Designing a small helical binder for KhpA

A lone phenylalanine, the only aromatic residue in the target's sequence, sits on a helix of the RNA-binding protein KhpA from a Deltaproteobacteria bacterium. Around it lies the site for a 92-residue, three-helix minibinder. Every structure here is computed, and every change in binding is a prediction rather than a measurement.

The target sequence is MQPGNRAIDLLGFIARGLVSRPEEISIEQVEDERGRLLRLKVAPSDLGMVIGREGATATAIRAVLTAATANEINARLDIVD

The starting binder is MAKRKELIRKLLREYNKVVKKFAKRMEKTAEEHFPDYRDNPEHARKIKKGIKDLEKGDKQTQRERVERNIDDGELVEKLRRRIRRFRKLLKQ

Structure prediction before any mutation:
């Protein structure tokens, strides 16, 4: 299994636990000169749940992914609706 | 009123239990997907802390939602539905 697929799987598992409409989750991986960017799309009604109060949930998700991927996903998680 | 509030408290305790189980599953998922997890204790500690922060944030968010919506006639069923969703995810 490629490392990018592992990060997508972990993010998907986390997101499915946080949202009310898991069928609207999509995850895109973009690769550029800075490395990998993961773009998590959720239903508009779920955006606040994934971001959290003052962005705390999004920060925790980024920390988990960064540590799990040995910094390959370092802070490059984009959460959109 | 008193019976309904006690039911909501019981559901929040159950919710907290399922969210804790989900957090443990996230740790297991990280171990299964990232083999160097076991070989790097500092990374494992950071992952566990991040997952613990996710658990705490979600529990707090749901507690605040319940407090803001205590008079919502659908609150009990919304809580039950969310608990069932976590349980379904845990079986996968």
């Amino acid at each position: 299994m490629q490392p990018g697929n592992r990060a997508i799987d972990l993010l998907g598992f986390i997101a499915r636990g946080l949202v009310s409409r898991p069928e609207e989750i999509s995850i895109e991986q973009v690769e550029d000169e800075r490395g990998r960017l993961l773009r998590l799309k959720v239903a508009p009604s779920d955006l606040g749940m994934v971001i959290g109060r003052e962005g705390a949930t999004a920060t925790a998700i980024r920390a988990v992914l960064t540590a799990a991927t040995a910094n390959e996903i370092n802070a490059r998680l984009d959460i959109v609706d | 009123m008193a019976k309904r509030k006690e039911l909501i408290r019981k559901l929040l305790r159950e919710y907290n239990k399922v969210v804790k189980k989900f957090a443990k599953r996230m740790e297991k998922t990280a171990e299964e997907h990232f083999p160097d997890y076991r070989d790097n204790p500092e990374h494992a500690r950071k992952i566990k802390k991040g997952i613990k922060d996710l658990e705490k944030g979600d529990k707090q968010t749901q507690r605040e939602r319940v407090e803001r919506n205590i008079d919502d006639g659908e609150l009990v069923e919304k809580l039950r539905r969310r608990i069932r969703r976590f349980r379904k995810l845990l079986k996968q």

Each variant is made from the incumbent, the best design so far, and compared with it. Replacements always belong to the binder.

What does I51P+R82K do? The binder's I51, in helix 2, rests against target V64, while R82, in helix 3, hydrogen bonds to the backbone of target L18. The pair is predicted to destabilize the complex greatly, and the starting design stays. No reliable binding arrangement emerges. Proline may disrupt helix 2, and lysine offers fewer hydrogen-bonding options than arginine, but their effects cannot be separated.

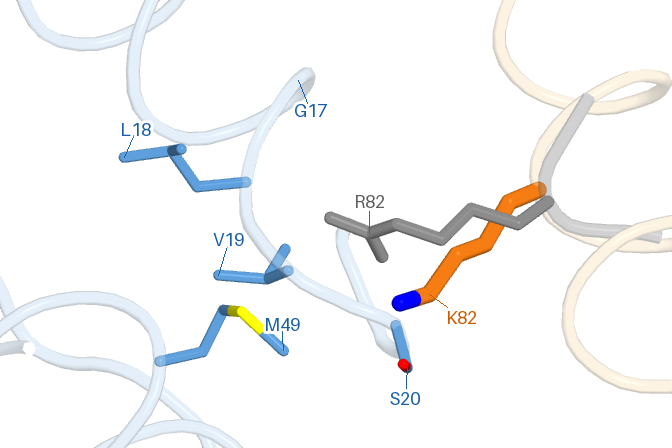
R82K, overlaid on the starting pose near target G17, L18 and S20, with the old side chain gray, the new one orange and target residues blue. Only one of the repeated predictions is pictured each time, with dashes for its possible hydrogen bonds; a bond that most other predictions lack is treated as absent in the text.

How does H33L fare? In helix 1, H33 lies against target R6 and D9 and makes a backbone hydrogen bond with R6. Leucine is predicted to stabilize the complex by a wide margin, and this variant becomes the incumbent. L33 keeps those contacts and adds target L10, while the binder's T29 shifts from L10 to F13. Helix 2 gives up contacts with target I14 and L18, yet nonpolar packing against L10 seems to outweigh that loss.

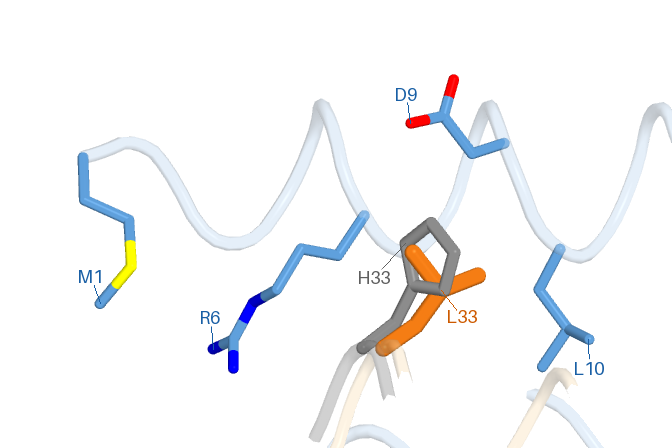
H33L beside target R6, D9 and L10.

What comes of F34M+F86W? F34, in the loop after helix 1, touches target R6, A7, L10, A68 and T69, and F86 in helix 3 covers target G17. A large destabilization is predicted, so neither is kept. W86 stays on G17 and adds a hydrogen bond to its backbone, but M34 retains only A68. Losing the broad ring that spans two target helices is the likelier cause, though tryptophan may contribute.

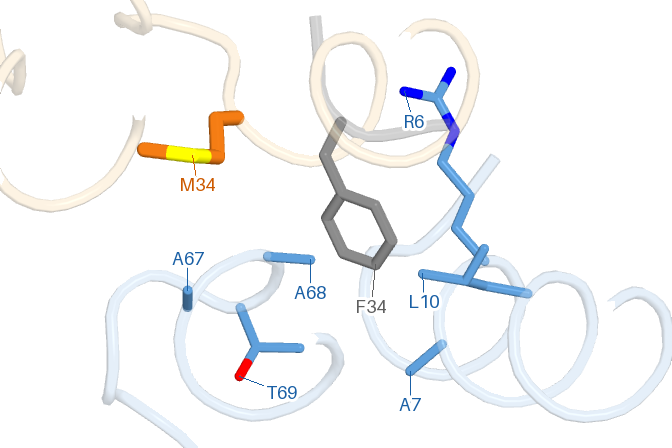
F34M among target R6, A7, L10, A68 and T69.

How about M26V+I51W? M26 in helix 1 meets target F13 and I14, and I51 now only grazes target V64. This pair is predicted to destabilize the complex severely and is dropped. Both new residues keep the same partners, while the binder's L54 moves from target T57 and A60 to L18. The contacts do not clearly explain the loss, although a shorter valine or a bulky tryptophan could disturb how the helices sit.

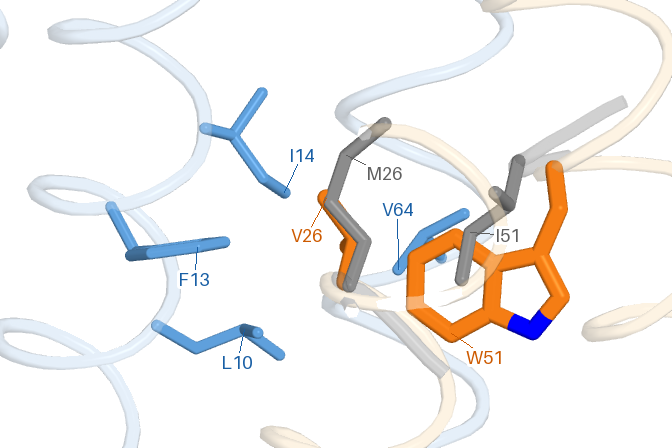
M26V+I51W with target F13, I14 and V64.

What happens with L33Q? L33 touches target R6, D9 and L10 and has the backbone hydrogen bond with R6. The prediction is a far less stable complex, so leucine stays. The variant finds no dependable pose, plausibly because a polar amide is a poor partner for L10.

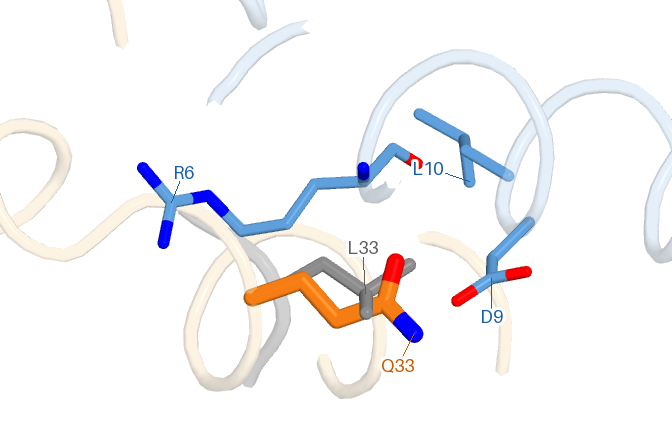
L33Q near target R6, D9 and L10.

What does R82Q do? In the incumbent, R82 hydrogen bonds to the backbone of target G17 and L18. Glutamine is predicted to destabilize the complex sharply and is not adopted. Q82 loses those bonds and only brushes target S20. Its shorter reach may matter in this particular design, though one comparison cannot establish a general need for arginine.

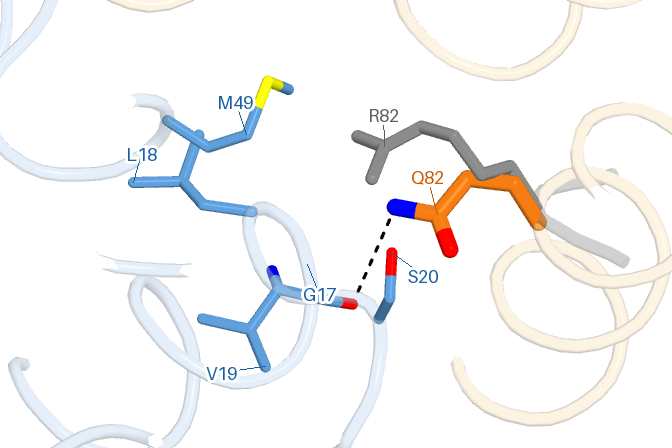
R82Q near target G17, L18 and S20.

Where does L54I+T61V lead? Both sit in helix 2, with L54 against target T57 and A60 and T61 against target M49. Together they are predicted to stabilize the complex, and both join H33L in the new incumbent. I54 touches target I14, L18, A60 and I61, while V61 keeps M49 and adds G52. The binder's F22 also reaches I14, and its D58 regains L18. Isoleucine's branching may fit this nonpolar hollow better, and trading threonine's hydroxyl for a methyl should suit methionine, but neither replacement can take the credit alone.

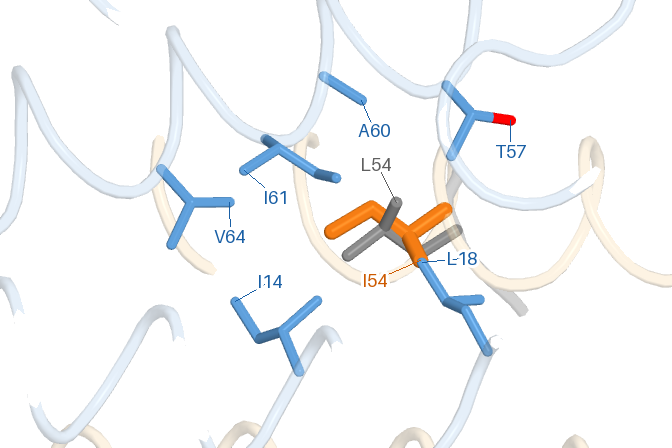
L54I with target I14, L18, T57, A60 and I61.

What is the effect of G73P? G73 lies in the loop between helices 2 and 3 and has no lasting contact with the target. Predicted stability is essentially unchanged, and the incumbent stands. Proline makes no steady contact either, and the loop appears to tolerate its rigidity.

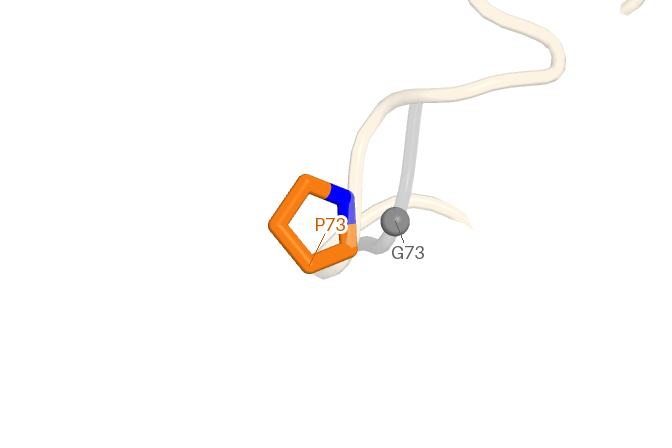
G73P, with no target residue close enough to be drawn.

What follows from I54A+F86N? I54 sits among target I14, L18, A60 and I61, and F86 lies over target G17. The complex is predicted to be heavily destabilized, and both are discarded. No trustworthy pose is found. Alanine would leave the hollow underfilled and asparagine would remove a flat nonpolar cover from G17, so either or both could be responsible.

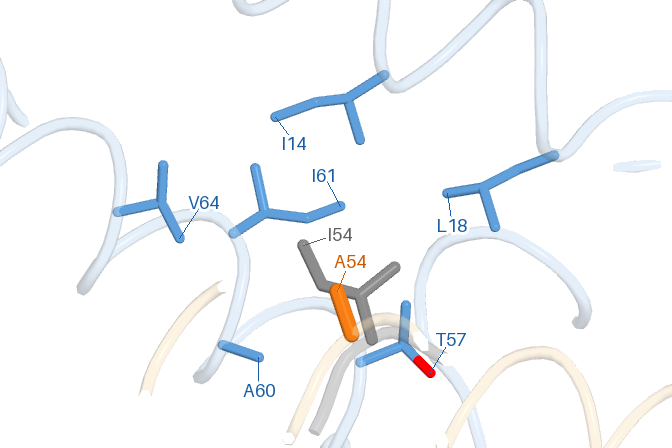
I54A with target I14, L18, A60 and I61.

How does M26I compare? M26 still lies against target F13 and I14. Isoleucine is predicted to leave stability about where it was, so methionine remains. I26 meets the same partners, while the binder's L33 gains contact with R6 and its V61 loses G52. A nonpolar side chain of similar size apparently serves equally well.

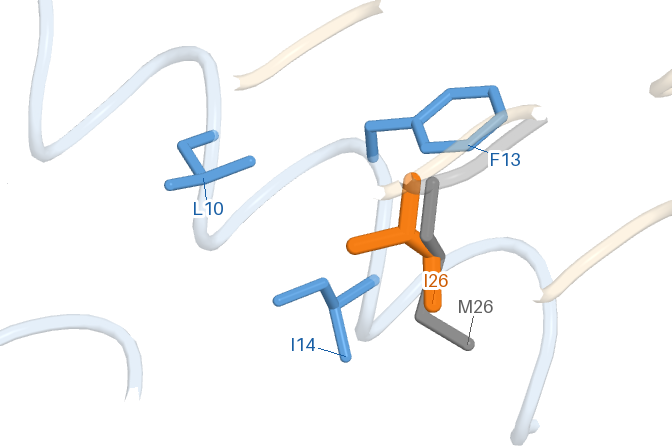
M26I beside target L10, F13 and I14.

And R25E+R65K? R25 in helix 1 leans on target F13, and R65 in helix 2 on target M49. No appreciable change in stability is predicted, and the pair is left behind. E25 still touches F13, while K65 only skims M49. Elsewhere, the binder's Q60 meets target R53 and its R85 stops packing against S20. The tolerated charge reversal suggests that position 25 touches F13 mainly through its carbon stem.

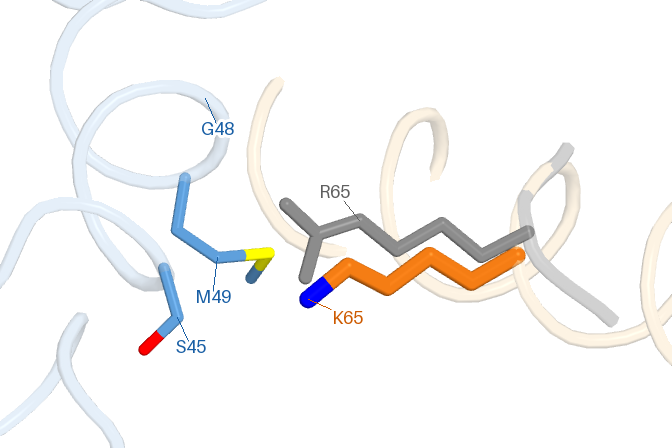
R65K near target S45, G48 and M49.

What does Q62F bring? Q62 in helix 2 makes only glancing contact with target M49. The replacement is predicted neither to stabilize nor to destabilize the complex noticeably, and it is not kept. F62 has no consistent target partner, so the added nonpolar surface probably goes unused.

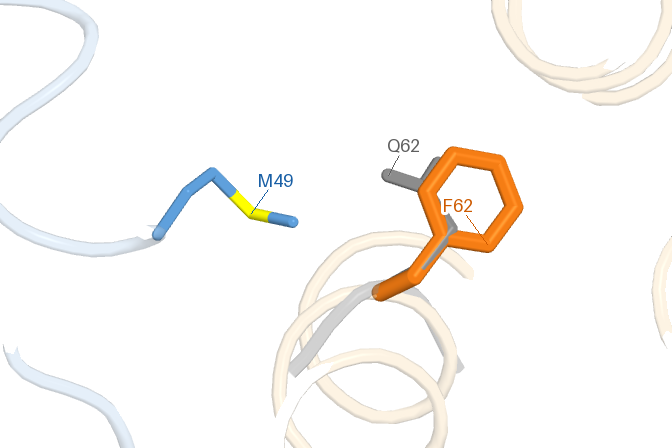
Q62F near target M49.

How does D53E+G57S turn out? In helix 2, the binder's D53 grazes target A60, and its G57 grazes target T57. Predicted stability stays about level, leaving the incumbent in place. E53 remains marginal, while S57 lies against T57 and hydrogen bonds to it. That bond may do little more than replace bonds to water.

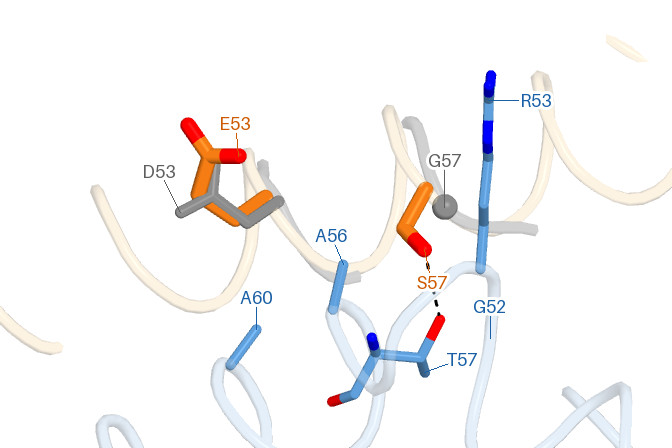
D53E+G57S near target R53, T57 and A60.

What about F22I+I47K? F22 in helix 1 spans target F13, I14 and G17, and I47 in helix 2 contacts target A67 and A68. These replacements are predicted to destabilize the complex drastically and are set aside. The modelled binder settles on no convincing position. Removing a ring beside F13 and placing a charge against alanines are both plausible costs, in unknown proportion.

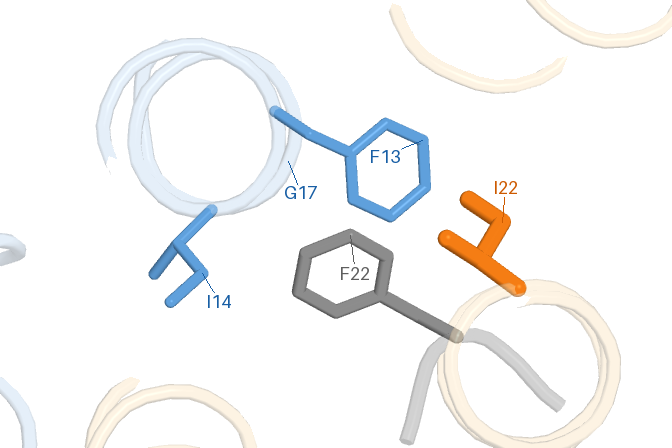
F22I, overlaid on the incumbent's pose, with target F13, I14 and G17.

What does L33Q do now that I54 and V61 are present? Here L33 touches target D9 and L10 and keeps its backbone hydrogen bond with R6. Glutamine is predicted to destabilize the complex, plainly though less severely than before, and leucine is retained. Q33 holds the hydrogen bond and lies against R6 but loses D9 and L10, while the binder's T29 loses F13. Histidine also missed L10, which supports the inference that reaching it is leucine's advantage.

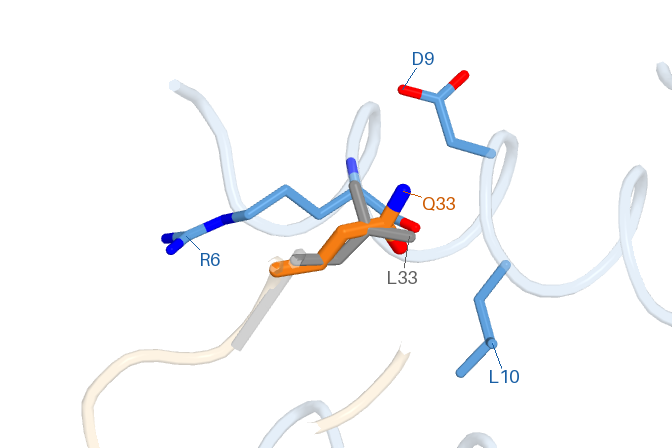
L33Q with target R6, D9 and L10.

What results from F34L+R82L? F34 contacts target R6, L10, A68 and T69, while R82 hydrogen bonds to target S20 and the backbone of L18. A steep drop in stability is predicted, and the incumbent holds. No credible pose remains to inspect. Leucine covers less area than phenylalanine and cannot make arginine's side-chain hydrogen bonds. Both variants that remove F34 fare badly, but each carries another replacement.

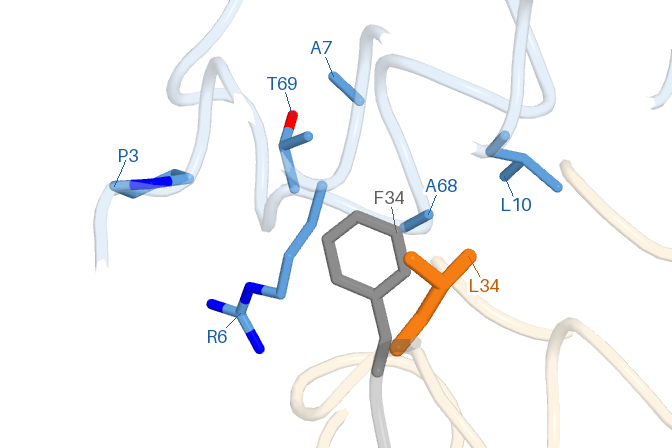
F34L, overlaid on the incumbent's pose, with target R6, L10, A68 and T69.

How does R82Q behave in this incumbent? R82 again starts with hydrogen bonds to target S20 and the L18 backbone. This time predicted stability hardly moves, and arginine stays. Q82 loses the L18 bond but keeps one to S20, and the binder's Q60 meets target R53. The earlier Q82 made no such bond to S20, which may explain the contrast. Improved packing along helix 2 could also make arginine more dispensable.

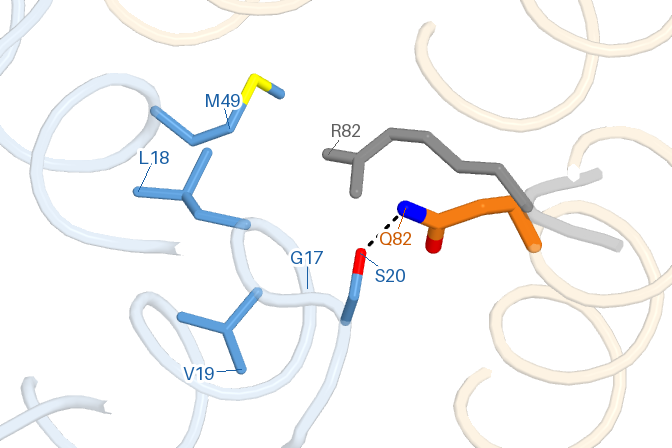
R82Q beside target G17, L18 and S20.

The best design overall carries H33L+L54I+T61V. It has a confidently modelled interface and is predicted to form a far more stable complex than the starting binder.

Its sequence is MAKRKELIRKLLREYNKVVKKFAKRMEKTAEELFPDYRDNPEHARKIKKGIKDIEKGDKQVQRERVERNIDDGELVEKLRRRIRRFRKLLKQ

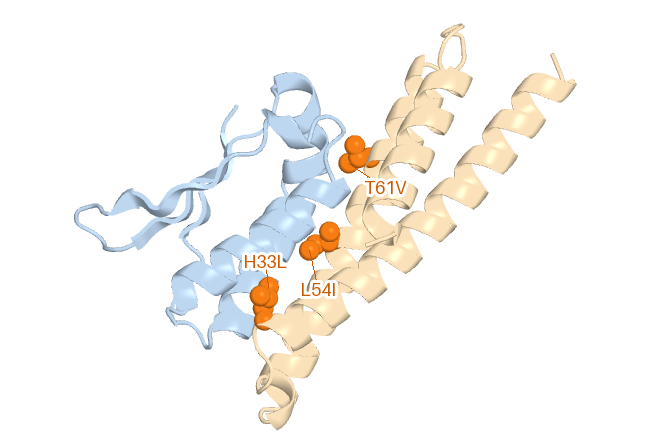
The whole final complex, with the target pale blue, the binder pale orange and the side chains that differ from the start shown as orange spheres.

The predictions favor a binder that covers KhpA's nonpolar helical surface with well-fitted side chains. The clearest preference is for leucine at binder position 33, against target L10. Evidence from paired replacements also favors isoleucine at 54 among target I14, L18, A60 and I61, valine at 61 beside M49, and isoleucine at 47 against A67 and A68. It likewise supports phenylalanines at 22 by target F13, at 34 between L10 and A68, and at 86 over G17. Methionine or isoleucine serves at 26.

At the rim, the predictions favor a hydrogen-bond donor at binder position 82 near target L18 and S20, with arginine more dependable than glutamine. The binder's E64 forms a modelled salt bridge with target R53, though its value is untested. The replacements at binder positions 25, 53, 57, 62, 65 and 73 bring no predicted gain. What the predictions disfavor is a polar side chain at 33 and, less certainly, smaller or charged residues on the nonpolar face, or proline or tryptophan at 51.